# Designing a minibinder against a cytochrome b5 heme-binding domain protein

The starting design was a 93-residue, four-helix minibinder that lay against its target, a cytochrome b5 heme-binding domain-containing protein from Pteriomorphia, mainly through helix 4. All structures and binding outcomes here were computed, not measured.

Target: MAATSQILTAVLLFLIFTNIKGKYKQIEIEIAGKNENEPAKIFSESELKQFDGSDPDKPVYMAVRGVVFDVTEGKDFYGKGAGYNQLAGKDASYAIAVWSLEDKDMHHDISSLSDNELKGLDDVFLGTYKKKYPIVGYLQYLMDKHADKVSDRLSGEL

Starting design: MSFEEEIVEVLMKDVSGFDAEELIKASKRQIRLLEKLDLLGNEEFEERRQKIIKFLKKIIKRIDPDYIHEFIFGFQVLKKQFAELVLAVEESQ

Here is the predicted structure of the unmutated complex.
């Protein structure tokens, strides 16, 4: 009985991280072009899906926090038939935060995540993807969020 | 250390900073625990166990220090699946 209770407690704690939300301040994502004459490439979800490793003549892309990374050098993980191909051609933010490779978890909505999950996501974003793989663009939903802020700035500029 | 205590320790261990040697040891340990787990003759649980063990063996065989973070991610996915399997077995009793 006591040993079974310990297993249940550990499994529940592992599967349910925290009751506390809203204290962690996530890193802010900056949208940047290469230069004045080369603005940021903006992807729709359907455009990003074309880079899921299914076409051997195309690079392999994936998105984290709306940032699109070229993960072709990691194709042994992300390429067609590889163990993490489920992440390719999609925004994997939620899936990374919750340690999942299931299709239902391949999305950008992280509003339900705990502070620990959000911190873990940002640690992977900075420590793995931003450190190792080139940025090739941004997903449209991130641009929609930034369009409100950019529109305010452009209005002030005019 | 009892079997149950060892499961608890594995599930609670923070592996985010592991090197390749540490991750291999953790993978081998998780395989041993999976092999000992009583699945109550359940065919679905056995299939889930074998999928987890198969991928843990791939980590051990293919580990590359240049891609340690990718292997840690895979191990974290498998640890979560192990926890879910343990919970499913406990709830079926």
């Amino acid at each position: 009985m006591a040993a079974t209770s310990q297993i249940l407690t550990a499994v529940l704690l592992f599967l349910i991280f925290t009751n506390i939300k809203g204290k962690y301040k996530q890193i802010e994502i900056e949208i940047a072009g290469k230069n004045e004459n080369e603005p940021a490439k903006i992807f729709s979800e359907s455009e990003l899906k074309q880079f899921d490793g299914s076409d051997p003549d195309k690079p392999v892309y994936m998105a984290v926090r709306g940032v699109v990374f070229d993960v072709t050098e990691g194709k042994d993980f992300y390429g067609k038939g590889a163990g993490y191909n489920q992440l390719a051609g999609k925004d994997a933010s939620y899936a990374i935060a919750v340690w999942s490779l299931e299709d239902k978890d391949m999305h950008h909505d992280i509003s339900s995540l705990s502070d620990n999950e959000l911190k873990g996501l940002d640690d992977v974003f900075l420590g793995t993807y931003k450190k190792k793989y080139p940025i090739v663009g941004y997903l449209q939903y991130l641009m929609d969020k930034h369009a409100d802020k950019v529109s305010d700035r452009l209005s002030g500029e005019l | 250390m009892s079997f149950e205590e060892e499961i608890v320790e594995v599930l609670m261990k923070d592996v985010s900073g592991f090197d390749a040697e540490e991750l291999i040891k953790a993978s081998k340990r998780q395989i041993r625990l999976l092999e000992k787990l009583d699945l109550l003759g359940n065919e679905e649980f056995e299939e889930r166990r074998q999928k987890i063990i198969k991928f843990l063996k791939k980590i051990i065989k293919r580990i590359d220090p240049d891609y340690i973070h990718e292997f840690i991610f895979g191990f974290q996915v498998l640890k979560k699946q192990f926890a879910e399997l343990v919970l499913a077995v406990e709830e079926s009793q």

Near the start of helix 4, binder E70 sat against target F77 and Y78, with a salt bridge to K132 and a hydrogen bond to Y133. Binder F73 rested among target Y84, L87, I96, W99 and L101. The far end of helix 4, together with helix 1, met the target's greasy N-terminal helix. Each variant was compared with the template, meaning the best design up to that point.

## Helix 1 and the flanks of helix 4

The predicted binding call for E4D+F71Y was no change, so the template stayed. The shorter D4 left target A3 and I7 and only grazed T4, while Y71 leaned on target F77 as the phenylalanine had. The added hydroxyl found no evident partner.

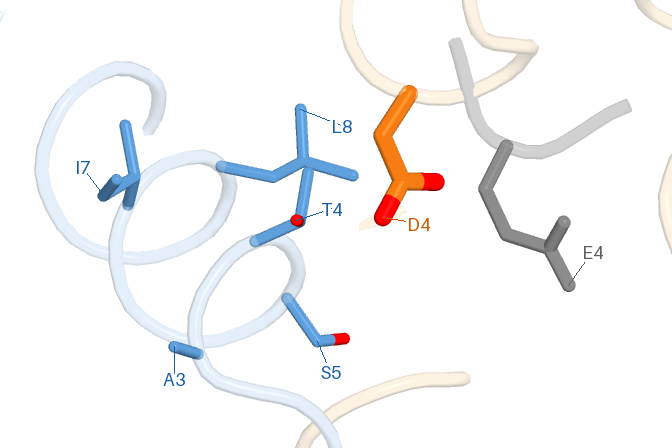
E4D near target A3, T4, I7 and L8, with the old side chain gray, the new one orange and target residues blue. Throughout, dashed lines are the polar contacts of just the one model drawn; a bond that most other predictions lack is treated as absent in the text.

Modelled binding was also unaltered by E4I, which was set aside. Isoleucine gave up the glutamate's contacts with target A3 and I7 and made no lasting replacements, suggesting that those contacts were worth little.

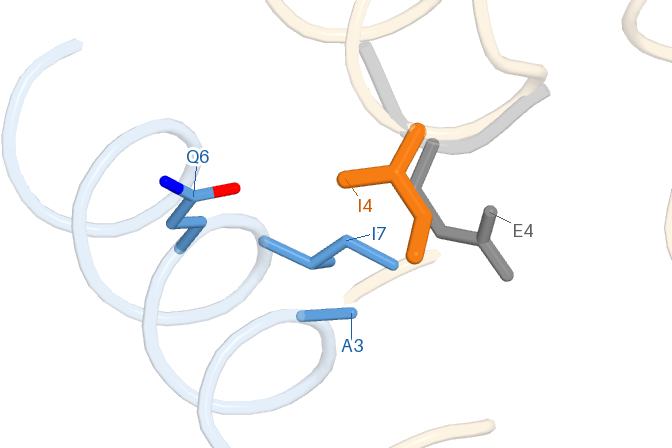
E4I beside target A3, Q6 and I7.

With Q81R, predicted affinity increased, and this became the template. Glutamine had made no consistent contact from this spot on helix 4, whereas arginine just reached target L101 and E102. Its positive charge may have suited E102, though no salt bridge appeared. The binder also resettled, bringing its M12 against target L15, so the benefit may have been indirect.

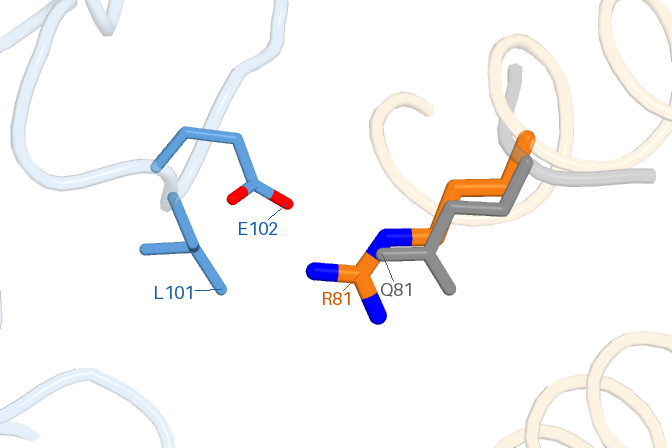
Q81R with target L101 and E102.

The computed call for F71W was no change, and it was not kept. Tryptophan lay against target F77 just as phenylalanine had, so the larger ring apparently bought nothing.

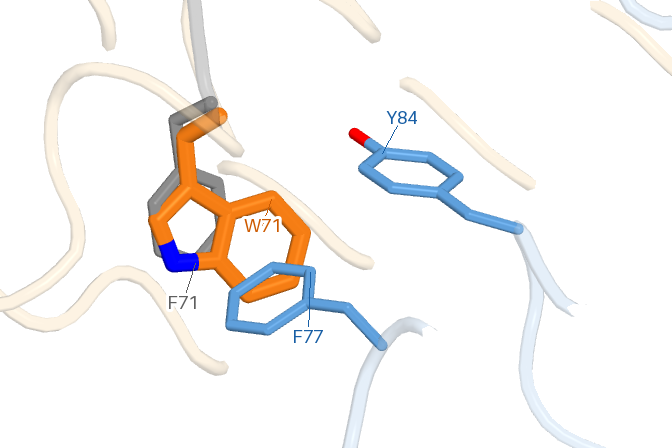
F71W next to target F77 and Y84.

## The aromatic pocket at the start of helix 4

Modelled binding was severely impaired by I7M+E70R, and the variant was dropped. Binder I7 had only brushed target L8, but E70 had hydrogen-bonded to target Y78 and Y133 and paired with K132. Arginine would put like charges together there, which makes it the likelier culprit. However, the variant could not be placed reliably on the target, so its contacts could not be checked.

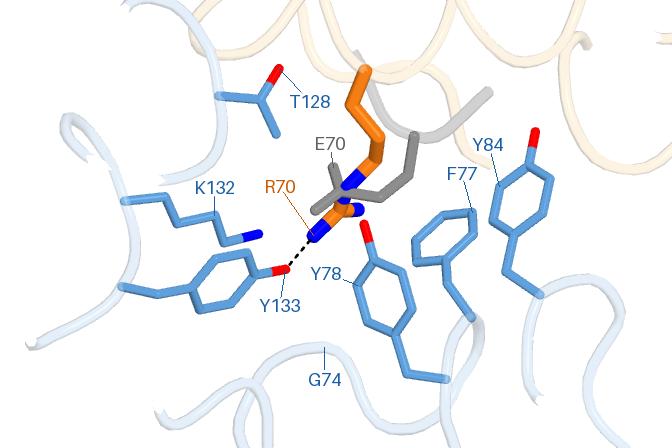
E70R among target F77, Y78, Y84, K132 and Y133.

With A26E+N42S+F55K+H69Y, predicted affinity decreased, and the template stood. Binder positions 26 and 42 were away from the target, and K55 lost the phenylalanine's light touch on target Y84. Y69 added target V124 and Y129 to the histidine's contact with T128, but the binder moved and its F73 lost target I96. A bigger local footprint did not make a better design, and no single mutation could be blamed.

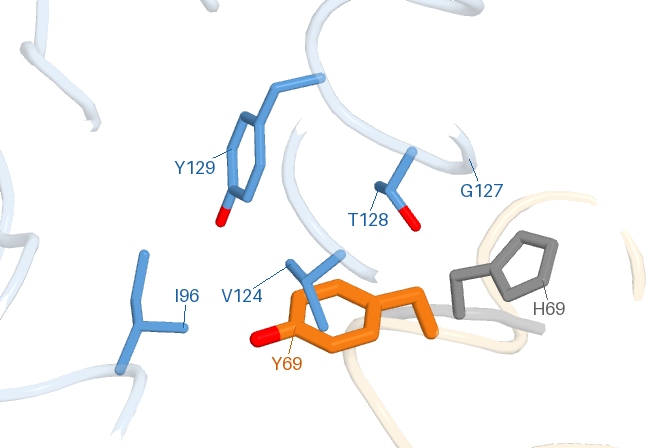
H69Y with target V124, T128 and Y129.

The predicted call for E70D+Q76R+L87R+E90L was a large loss, so it was discarded. D70 kept the hydrogen bonds to target Y78 and Y133 but lost the K132 salt bridge, probably for lack of reach. R76 still lay on target W99. R87 put a charge against target V11, L12 and L15, and L90 gave up a hydrogen bond to target S5 while touching I7 and L8. The missing salt bridge and the charge on a greasy surface were both plausible costs.

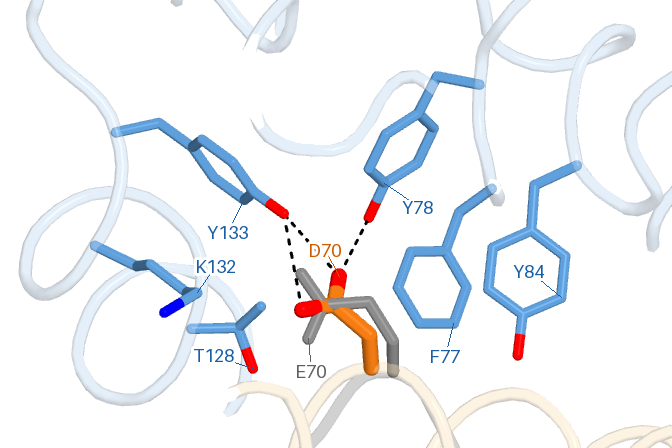
E70D near target F77, Y78, K132 and Y133.

## Along the face of helix 4

Modelled binding was unaltered by L87A, which was not carried forward. Binder L87 had nestled against target L12, L13 and I16, while alanine merely skimmed V11. That packing looked useful but seemed dispensable.

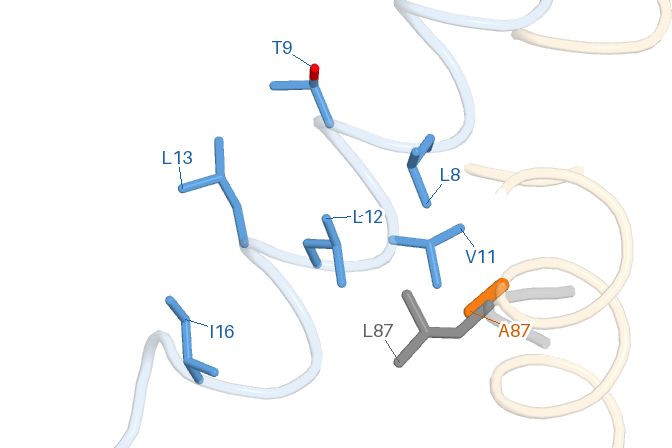
L87A facing target V11, L12, L13 and I16.

With F73W+A83M, predicted affinity rose, giving a new template. W73 kept the phenylalanine's contacts with target Y84, L87, I96, W99 and L101 and added a hydrogen bond to the I96 backbone. Tryptophan suits such a site because it offers both a broad hydrophobic face and an NH donor. M83 settled against target V11, where alanine had only grazed L12. Either mutation could have helped.

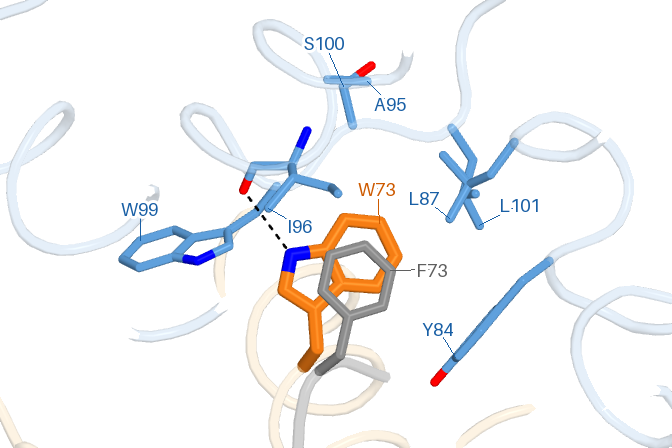
F73W among target Y84, L87, I96, W99 and L101.

The computed call for E70M was a large loss, and it was rejected. Methionine fitted against target F77, Y78 and Y84 and kept the backbone hydrogen bond to Y84, but it lost the K132 salt bridge and the Y133 hydrogen bond. This single mutation suggested that, in this arrangement, hydrophobic contact could not replace those polar links.

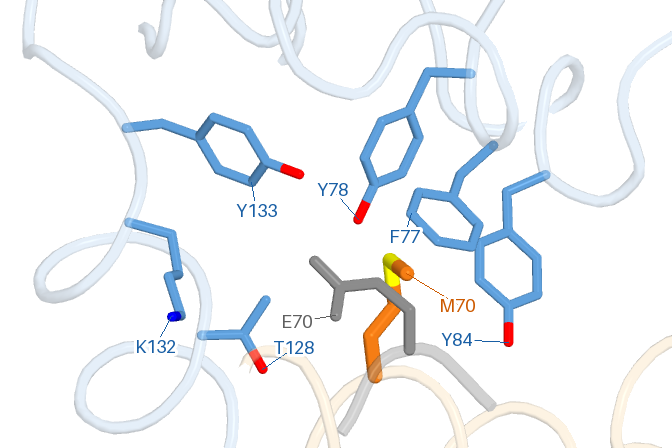
E70M with target F77, Y78, Y84, K132 and Y133.

Modelled binding was badly impaired by G74Q+K80F, so the template stayed. The backbone of binder G74 had hydrogen-bonded to target Y84, and K80 had bonded to the backbone of target V98. Glutamine may have crowded a close approach, and phenylalanine cannot donate the lysine's bond. No trustworthy complex emerged to tell these explanations apart.

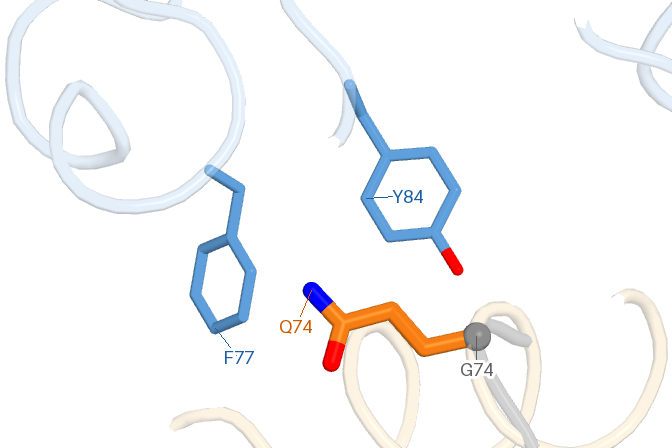
G74Q beside target F77 and Y84.

With E5N+L87I, predicted affinity stayed put, and neither mutation was kept. Binder position 5 remained clear of the target. I87 sat more firmly against target L8 and V11 than leucine had, again suggesting that packing at this position mattered little.

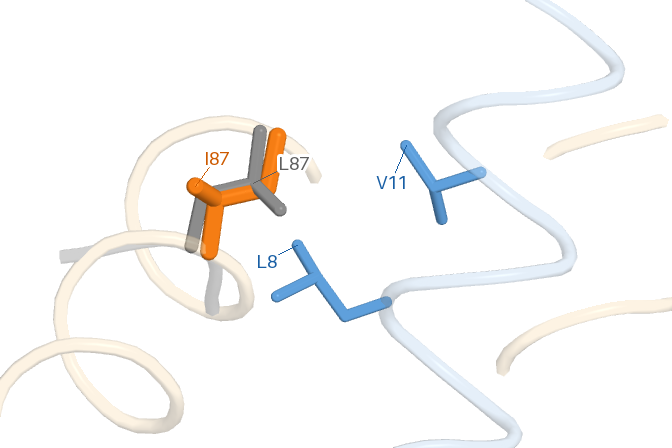
L87I against target L8 and V11.

The predicted call for Q76N was no change, and the template was retained. The shorter amide still rested on target W99, so the glutamine's extra length seemed unnecessary.

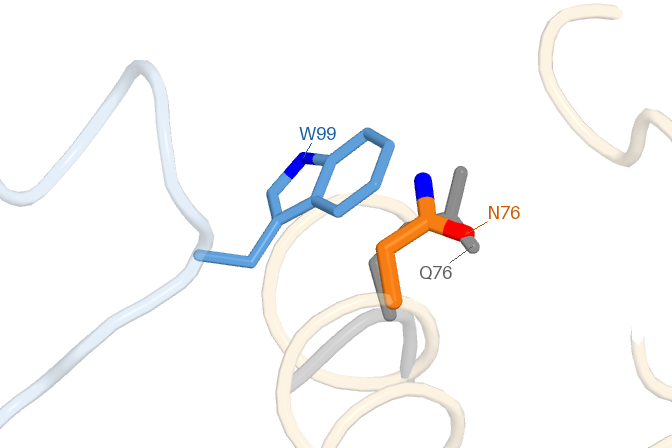
Q76N beside target W99.

## The loop into helix 4 and the neighbouring helices

Modelled binding improved with Y67H+H69P+E70M+E91K, which became the template. Binder Y67 had touched target F77 and K132 and bonded to the E73 backbone. H67 instead hydrogen-bonded to target Y78 and Y133, partners E70 had used in earlier templates. M70 moved against target W99, V124, T128 and Y129. P69, at the helix start where proline is readily tolerated, firmed up a faint contact with target G127, and K91 made no contact.

The binder as a whole repositioned, with its F55 reaching target W99 and L101 and its K58 bonding to the G83 backbone. E70M alone had been very costly, so the likely reading was that histidine took over the polar role while methionine found a hydrophobic home. No variant isolated that pairing.

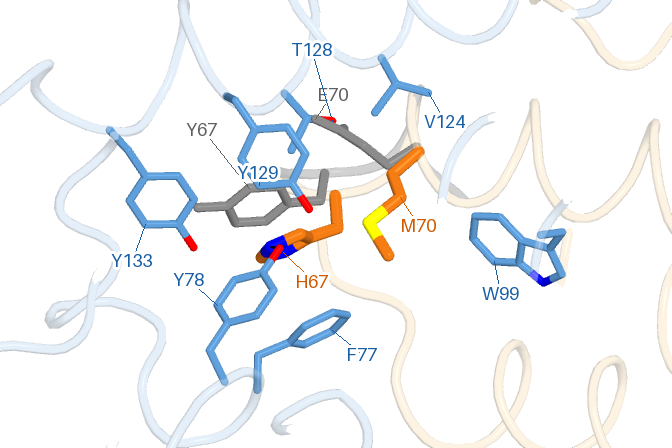
E70M and Y67H with target F77, Y78, W99, V124, T128, Y129 and Y133, the old binder laid onto the new pose.

With V10L+M12Q, predicted affinity increased, and the template was updated. Neither helix 1 position held a lasting contact before or after, but binder L11, between them, now lay against target A10, V11 and F14. Helix 1 may have seated better, though the mutated residues' own contacts did not explain the gain.

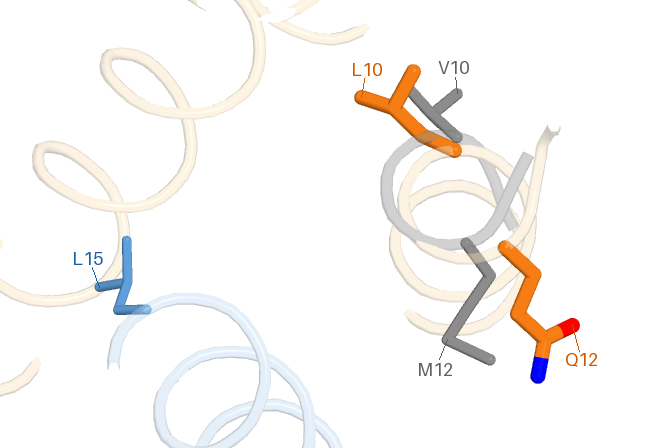
M12Q and V10L near target L15.

The computed call for R62V+R81Q was a large loss, so both arginines stayed. On helix 3, R62 had spanned target F77 and Y84, while valine reached only F77. R81 had by now been hydrogen-bonding to the backbones of target V98 and W99, and glutamine made no regular contact. The binder moved and its L11 lost its grip. The result agreed with the earlier gain from Q81R, although R62V may have shared the blame.

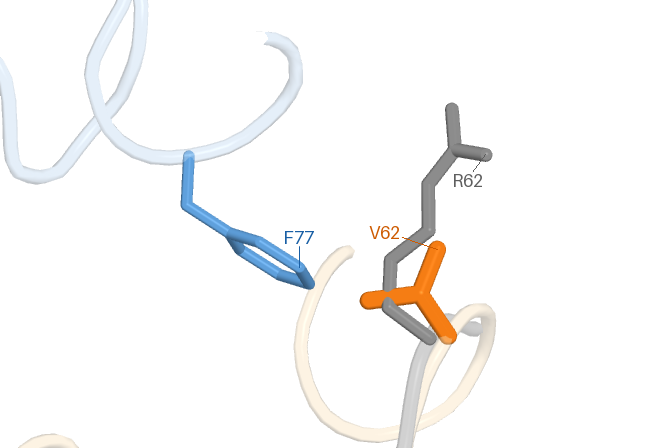
R62V by target F77, with the old binder laid onto the new pose.

Modelled binding was heavily impaired by E4L+P69Y+M70E+W73F, and it was dropped. L4 kept target I7 but lost A3, and Y69 touched target T128 instead of G127. E70 left the methionine's hydrophobic site and regained its links to target Y78, K132 and Y133. W73 had been bonding to the backbones of target I96 and A97 and reaching N116, E117, G120 and V124, whereas F73 returned to its original site without those bonds. The binder apparently slid back toward its earlier arrangement, and restoring the salt bridge did not compensate.

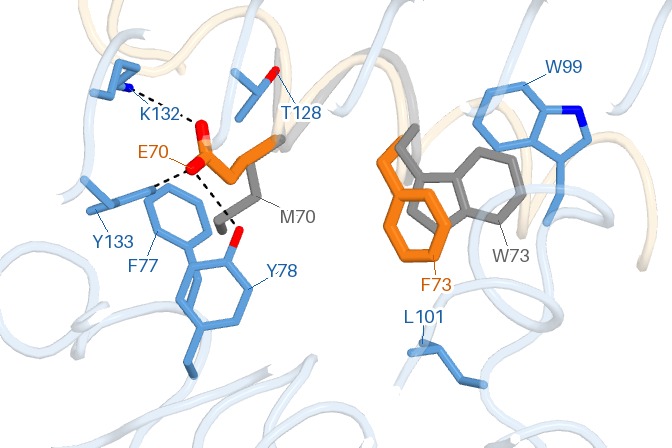
W73F and M70E with target F77, Y78, W99, L101, K132 and Y133, the old binder laid onto the new pose.

## The interface as a whole

The best design carried V10L+M12Q+Y67H+H69P+E70M+F73W+Q81R+A83M+E91K. Its predicted binding was far better than the starting design's, and its interface was modelled with confidence.

Final design: MSFEEEIVELLQKDVSGFDAEELIKASKRQIRLLEKLDLLGNEEFEERRQKIIKFLKKIIKRIDPDHIPMFIWGFQVLKKRFMELVLAVEKSQ

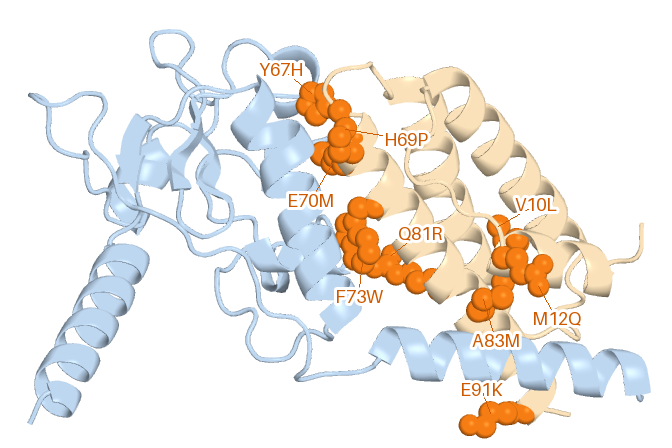
The whole final complex, with the target pale blue, the binder pale orange and side chains that differ from the start as orange spheres.

The predictions favored a binder that covered the target's aromatic surface while satisfying its polar groups. Target Y78 and Y133 appeared to want a hydrogen-bonding partner, supplied first by binder E70 and later by H67, with an acid near target K132 (first E70, finally D66). Methionine at binder position 70 was favored only in the arrangement that included H67 and P69.

Further along, the predictions favored tryptophan at binder position 73 and arginine at 81, both able to donate hydrogen bonds to the target backbone between I96 and W99. Binder F55, R62 and F71 helped cover target F77, Y84 and W99, while hydrophobic L11 and M83 met the target's N-terminal helix. Binder positions 4, 71, 76 and 87 tolerated some substitution without benefit.

The clearest thing to avoid was removing the polar links at binder position 70 with nothing to replace them. Arginine at 70 or 87, glutamine at 74, phenylalanine at 80 and valine at 62 also appeared in large predicted losses, though always alongside other mutations.